# Design review of a nanobody against limonene-1,2-epoxide hydrolase

The target was limonene-1,2-epoxide hydrolase, a bacterial enzyme. Its modelled binding site combined a short loop, neighboring strands and helices, and the lysine-rich C-terminal tail.

Target sequence: MENHSVYSVGTAKEVVLALINAINHEDFQGARAYASTDMQFQGVLGAHYGAEAYFLDMEKMKLKYDIKRIFADGNDVCLLYNLDISGVTIFSCGWYHVEDGRVKSLKVVFDPRPILEKKK

Starting nanobody sequence: EVQLVESGGGLVQAGGSLRLFCAASGFTVSTYTMAWLRQAPGKRREWVAMIFRGGYTAYADSVKDRFTISRDNAKNTVSLQMNSLKPEDTAIYFCAAASSLFPWKDSDYDHWGQGTQVTVSS

A model of the two together, with the target as the first chain:
């Protein structure tokens, strides 16, 4: 029996991988099950407060994560990955904090200069 | 109610400068990604410049190093300083606001102003 429940309580690493898999398959409704409703997103270009704001933006961007490494320490997960944003490949690091099987917060760092200079 | 009102457009000779302003009401400009777009006669609307919530800026290649977008949080305005203007800069300039962090398409903008005409004579 494969994992069939979006509410299963797995390790923090498993929760984050399930979230990323859902996003990569553009299953944004399914992805919402892996985030708390009050999820906080902090990125380089700005922030979202609440899971709905975050996922509405993700639905527009349809990002495809190319995972390079994933590390976990208890409920904290560090994901190293590449993304294509507007034709530019960006190497990024995401710090996910998981509570009760759901991502409670996400902070992302990357070098924004390639995005800011895309139209040179 | 959210409103964006552009001003500062007009007629200017090639090589000249002009400063556009966008006054926002109903929201705080620092909580949105703000952008300028333009539409020349017979052309589709194109992106010109944006300022992200975090303060980073981005420019279309055609205006880079000539235009500067800036934000004045105290006045709740965004401006576009346009230097070294060319006849091909002639267009209606629109201010737009997005809750999305990466608003690359027109449909990504939640709010639009009515536009201000910029005409650059040769």
């Amino acid at each position: 029996m494969e994992n069939h429940s979006v509410y299963s309580v797995g390790t923090a690493k498993e929760v984050v991988l399930a979230l990323i898999n859902a996003i990569n398959h553009e299953d944004f409704q399914g992805a919402r099950a892996y985030a708390s409703t009050d999820m906080q997103f902090q990125g380089v270009l700005g922030a979202h407060y609440g899971a709905e704001a975050y996922f509405l933006d993700m639905e527009k961007m349809k990002l495809k994560y190319d995972i390079k490494r994933i590390f976990a320490d208890g409920n904290d997960v560090c994901l190293l990955y590449n993304l294509d944003i507007s034709g530019v490949t960006i190497f990024s690091c995401g710090w996910y904090h998981v509570e009760d099987g759901r991502v409670k917060s996400l902070k992302v760092v990357f070098d924004p200069r390639p995005i800011l200079e895309k139209k040179k | 109610e959210v409103q964006l009102v552009e001003s500062g457009g007009g007629l200017v000779q090639a090589g000249g400068s002009l400063r556009l302003f966008c006054a926002a009401s109903g929201f705080t400009v620092s909580t949105y990604t703000m952008a300028w777009l333009r539409q020349a006669p017979g052309k589709r609307r194109e992106w010109v410049a944006m300022i992200f919530r975090g303060g980073y800026t981005a420019y279309a290649d055609s205006v880079k190093d000539r235009f500067t977008i800036s934000r004045d949080n105290a006045k709740n305005t965004v401006s576009l300083q346009m230097n070294s203007l060319k006849p091909e800069d002639t267009a209606i300039y629109f201010c737009a606001a997005a809750s999305s962090l990466f608003p690359w398409k027109d449909s990504d903008y939640d709010h639009w102003g009515q536009g201000t005409q910029v005409t650059v004579s040769s």

All structures and binding outcomes described here came from a predictive model and were not measured. Numbering runs sequentially along each chain, without an antibody scheme.

At the start, the nanobody's CDR2 lay against target residues V44 to A47, P112 and L116. CDR3 reached target residues including F41, D57, I85 and I115, while framework residues W47 and D61 met the tail. Each variant carried one mutation and was compared with the parent, meaning the best design up to that point.

1. F52N replaced a CDR2 phenylalanine that rested against target L45 and L116 with a small polar amide. The calculation strongly disfavored it. The variant could not be placed reliably on the target, probably because asparagine was a poor substitute for a hydrophobic ring between the leucines.

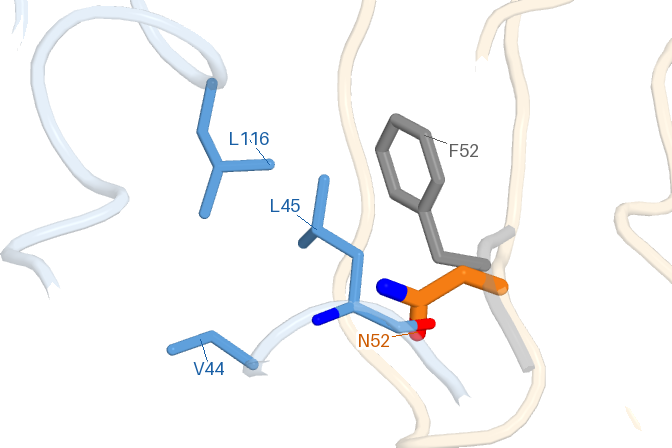
F52N laid onto the parent's pose, with the old side chain in gray, the new one in orange and target V44, L45 and L116 in blue. Only one of the repeated predictions is pictured each time, with dashes for its possible hydrogen bonds; some don't hold up in repeat predictions, and the text doesn't count them.

2. F102L put leucine in place of a CDR3 ring that touched target L45, M61, I85 and I115. This variant was favored and became the parent. Leucine kept contact with L45 and I85, suggesting that a smaller hydrophobic group sufficed, although the contacts did not explain the gain.

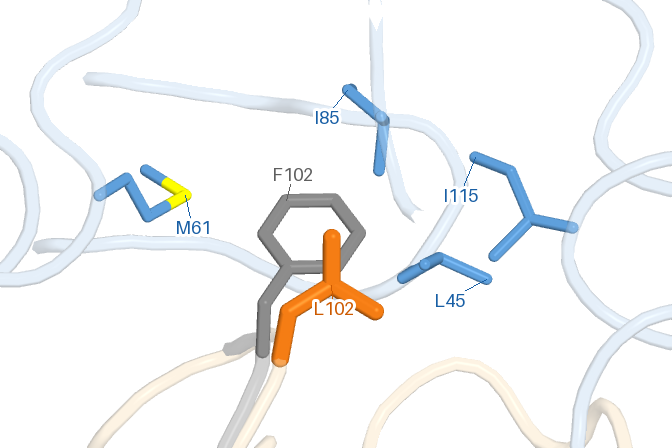
F102L with target L45, M61, I85 and I115.

3. L101F enlarged a CDR3 leucine that sat against target F41, G46 and H48 and hydrogen-bonded through its backbone to target D57. It was heavily disfavored, and no dependable binding geometry emerged. The space that held leucine may have been too tight for a rigid aromatic ring.

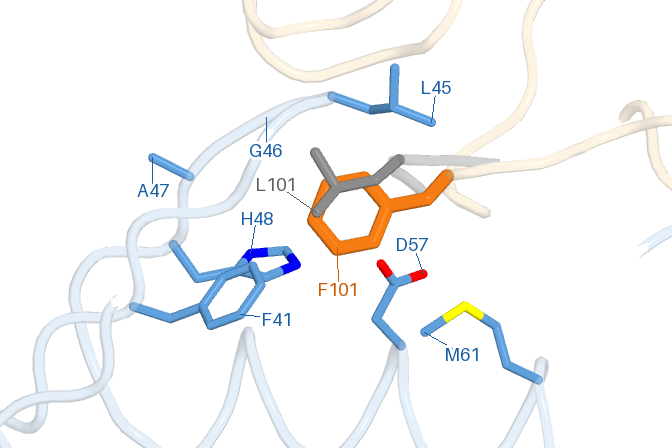
L101F with target F41, L45 to H48, D57 and M61.

4. Y56D introduced aspartate where a CDR2 tyrosine covered target V44, L45, P112 and L116. The calculation disfavored it by a wide margin and left the arrangement of the complex uncertain. A short, charged side chain probably both uncovered this nonpolar patch and was costly to bury against it.

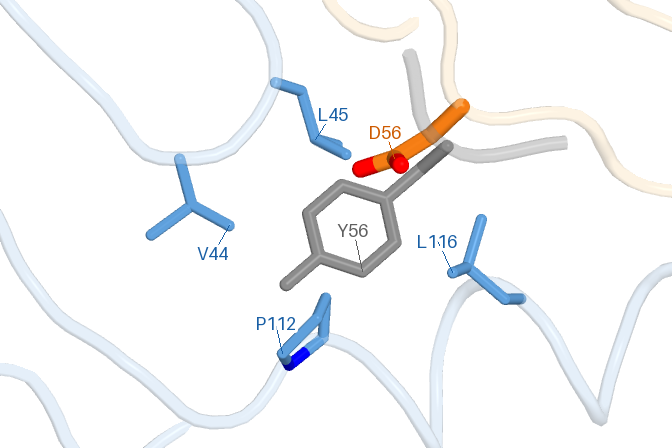
Y56D with target V44, L45, P112 and L116.

5. S100N lengthened a CDR3 serine that hydrogen-bonded to target D57. The mutation was disfavored. Asparagine touched target K60 but lost the bond, which suggested that the short hydroxyl side chain had the better reach for D57.

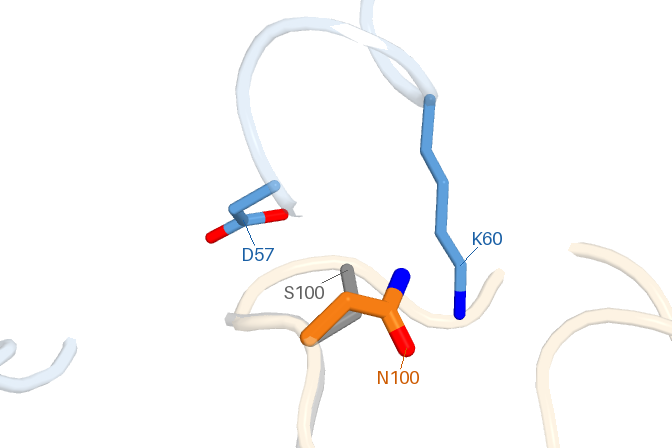
S100N with target D57 and K60.

6. G54A added a methyl group to a CDR2 glycine whose backbone hydrogen-bonded to the backbone of target L45. The calculation favored it, and it was carried forward with F102L. Alanine preserved the bond and also nestled against L45, probably filling a small gap without displacing the loop.

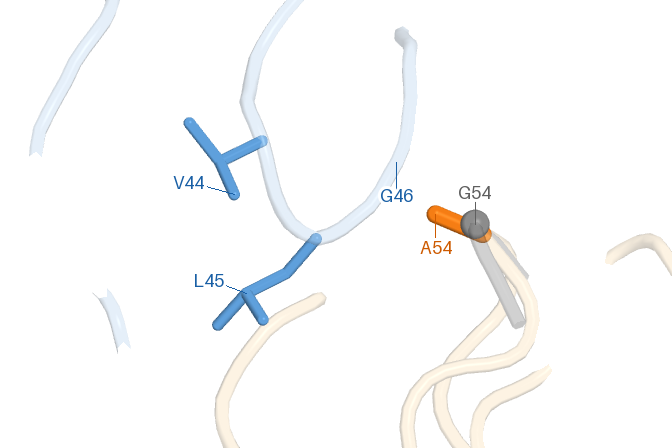
G54A with target V44, L45 and G46.

7. T57W placed tryptophan at a CDR2 position where threonine only grazed target L116. The variant was disfavored. Tryptophan made the same marginal contact, so its bulk added no apparent packing, and the contacts left the decline unexplained.

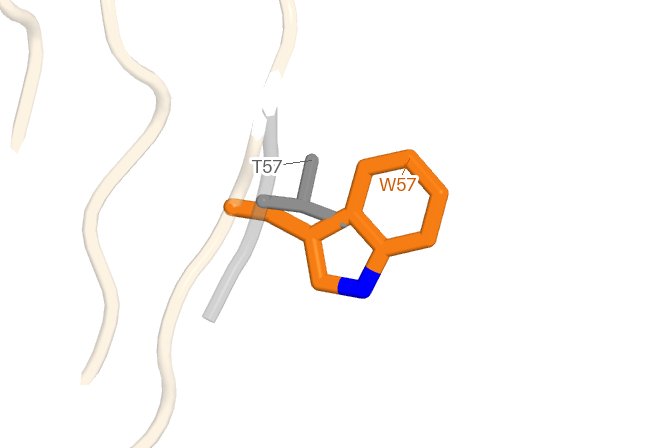
T57W, with no target residue near enough to draw.

8. F52L exchanged the ring lying against target L45 and L116 for a smaller aliphatic group. The calculation disfavored the exchange. Leucine reached only L45, and the neighboring binder residue R53 lost its backbone hydrogen bond to that residue. The ring probably helped hold CDR2 in place by spanning the target's loop and helix.

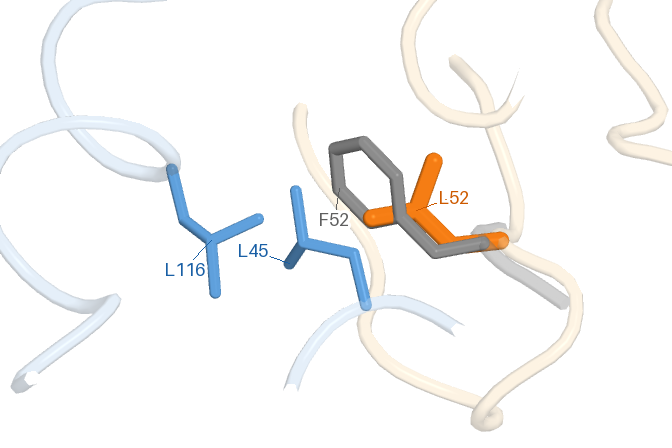
F52L with target L45 and L116.

9. A54L enlarged the alanine that touched target L45 and shared a backbone hydrogen bond with it. This was strongly disfavored. Leucine retained both interactions and also reached target G46, so the contacts alone did not account for the result. Crowding against the target loop was one possible cause.

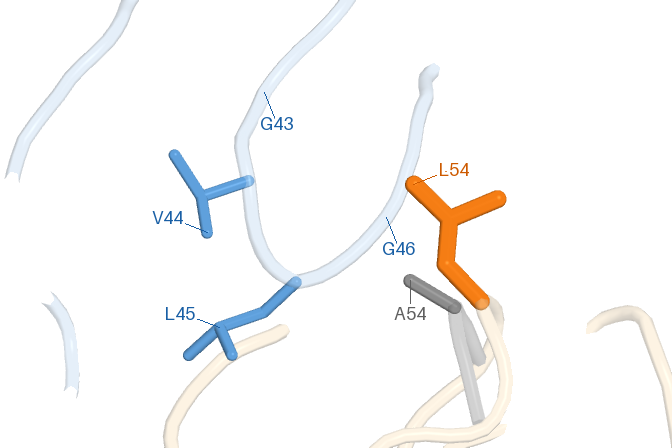
A54L with target G43, V44, L45 and G46.

10. A54V put a branched side chain on the same position, where alanine was bonded to and resting against target L45. The calculation disfavored it. Valine still touched L45, but binder positions 53 and 54 both lost their backbone bonds to it. Branching close to the main chain probably pushed the backbones apart.

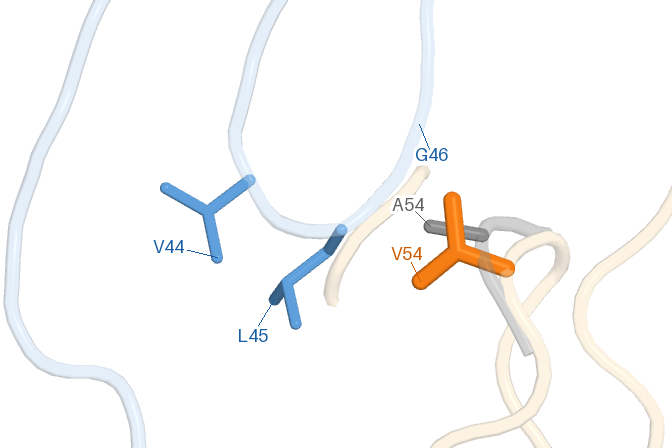
A54V with target V44, L45 and G46.

11. L102F restored phenylalanine where leucine, in the current parent, touched target I85 and I115. It was neither favored nor disfavored, and leucine stayed. The ring regained target L45 and M61 without benefit. Leucine's earlier advantage thus seemed to depend on context, since it was not evident with alanine at binder position 54.

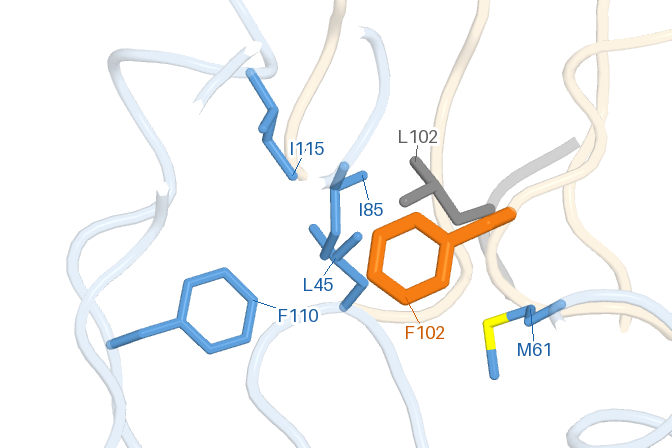
L102F with target L45, M61, I85, F110 and I115.

12. F52Y added a hydroxyl to the ring between target L45 and L116. The calculation was essentially indifferent, and the parent kept phenylalanine. Tyrosine contacted the same leucines, consistent with the aromatic ring being the feature that mattered.

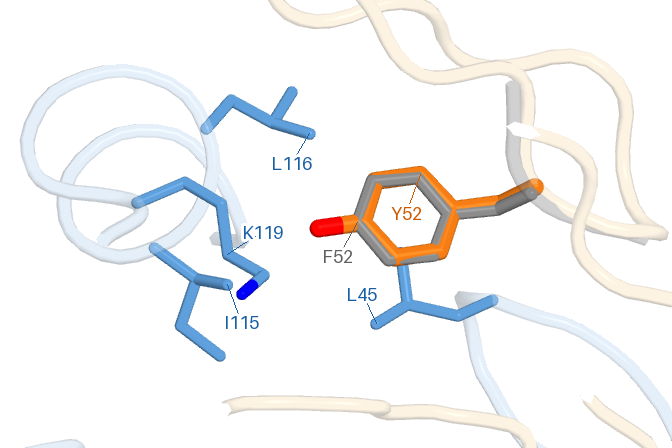
F52Y with target L45, I115, L116 and K119.

13. Y56V shortened the side chain that spread across target V44, L45, P112 and L116. The variant was disfavored. Valine held only L45, although binder W104 gained a backbone hydrogen bond to target K119. Hydrophobic character was apparently not enough without the reach to cover the patch.

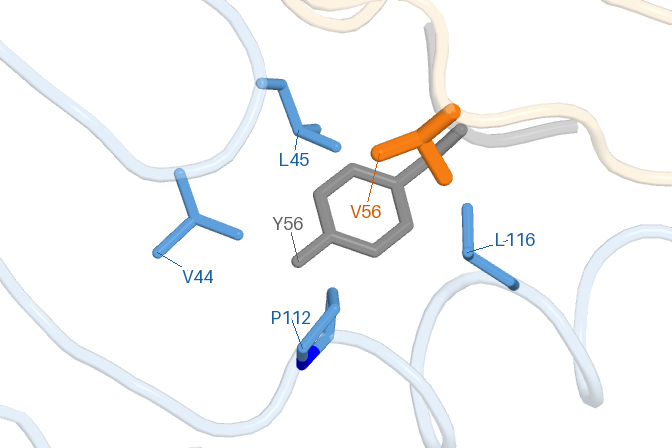
Y56V with target V44, L45, P112 and L116.

14. T57Q replaced the threonine at the fringe of target L116 with a longer polar residue. It came out about level with the parent and was not retained. Glutamine also only brushed L116, suggesting that this side chain contributed little to the interface.

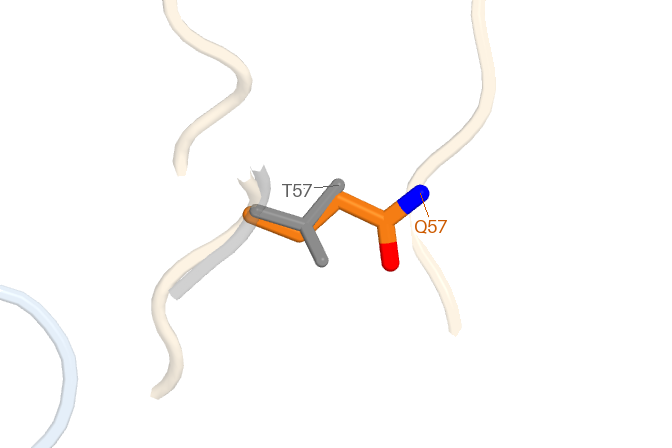
T57Q, with no target residue within drawing range.

15. R53Q removed the charge from a CDR2 residue that hydrogen-bonded to the backbone of target A47 and, through its own backbone, to that of target L45. The calculation strongly favored it, and it joined F102L and G54A in the parent. Glutamine kept both bonds and added contact with target G46. A shorter, neutral side chain may have fitted this stretch of backbone more closely while avoiding the cost of partly burying a charge.

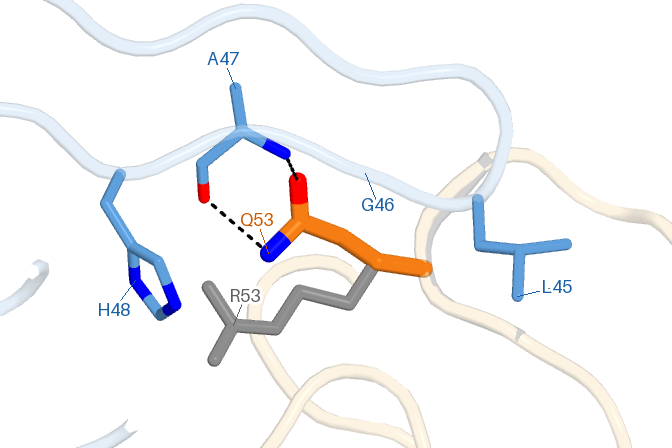
R53Q with target L45, G46, A47 and H48.

16. A58I enlarged a CDR2 alanine that touched target L116. The calculation showed no clear preference, so alanine remained. Isoleucine reached target K119 as well as L116, which suggested that there was room for bulk here but little to gain from it.

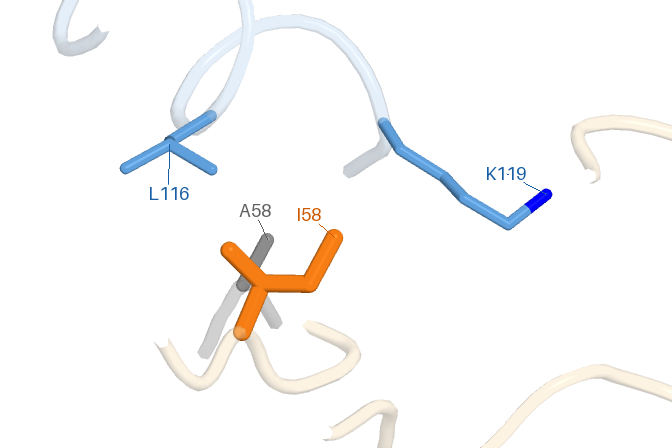
A58I with target L116 and K119.

17. T57I substituted a nonpolar branched residue for the threonine that skimmed target L116. The outcome was essentially unchanged, and the parent stood. Isoleucine remained peripheral, while binder L102 picked up contacts with target L45 and M61 that brought no evident advantage.

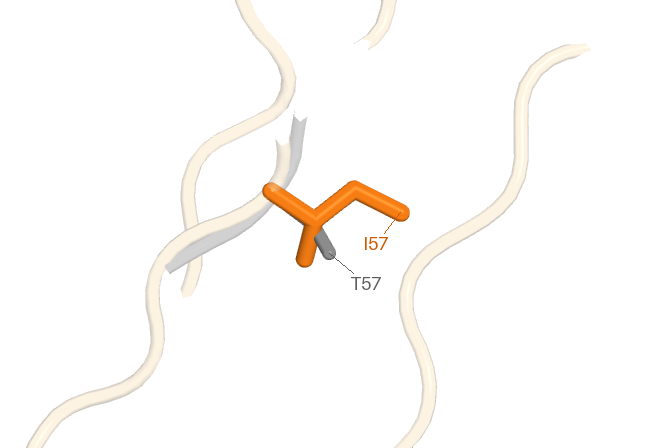
T57I, with no target residue close enough to show.

18. Y56R placed a long, positively charged side chain where tyrosine lay over target V44, L45, P112 and L116. It was disfavored by the calculation. Arginine kept all of these contacts except V44. Its aliphatic stem probably replaced part of the ring's surface, while its charged tip suited the nonpolar patch less well.

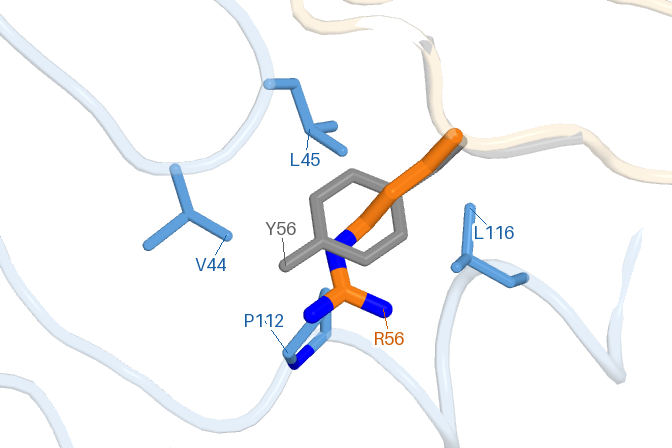
Y56R with target V44, L45, P112 and L116.

The best design overall was variant 15, which carried R53Q, G54A and F102L. The calculation strongly favored it over the start and predicted its interface with confidence.

Final nanobody sequence: EVQLVESGGGLVQAGGSLRLFCAASGFTVSTYTMAWLRQAPGKRREWVAMIFQAGYTAYADSVKDRFTISRDNAKNTVSLQMNSLKPEDTAIYFCAAASSLLPWKDSDYDHWGQGTQVTVSS

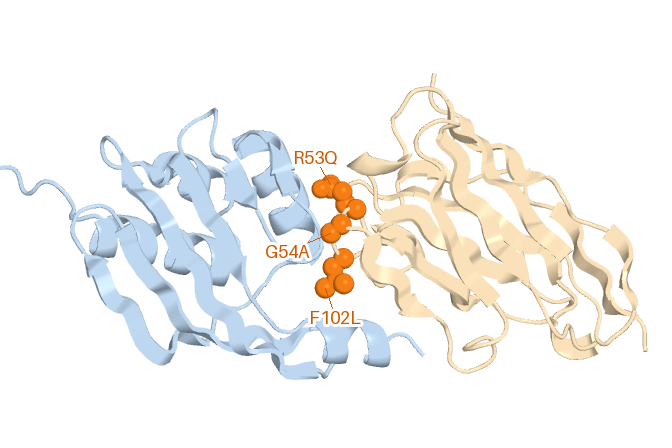
The final complex, with the target in pale blue, the nanobody in pale orange and the side chains that differ from the start as orange spheres.

Against this target, the predictions favored a CDR2 that paired closely with the backbone around target L45 and covered the nonpolar surface extending to target L116. That meant an aromatic ring at binder position 52, either phenylalanine or tyrosine, and the broad tyrosine ring at 56. Glutamine was preferred to arginine at 53, and alanine was the best size tried at 54. Position 58 accepted alanine or isoleucine, and no mutation at 57 helped.

In CDR3, the predictions favored serine at 100 for its bond to target D57, and leucine at 101 beside target F41 and H48. Position 102 accommodated either hydrophobic residue tried, with leucine ahead only before G54A. In the final model, binder W104 also hydrogen-bonded to target S86 and K119, and binder D110 formed a salt bridge with target K60, but neither binder position was varied.

The changes to avoid, according to the calculation, were loss of the ring at binder positions 52 or 56, valine or leucine at 54, tryptophan at 57, asparagine at 100 and phenylalanine at 101. Added contact alone was a poor guide to predicted binding, which appeared to depend more on side chains sized to their space and on intact backbone bonds to target L45.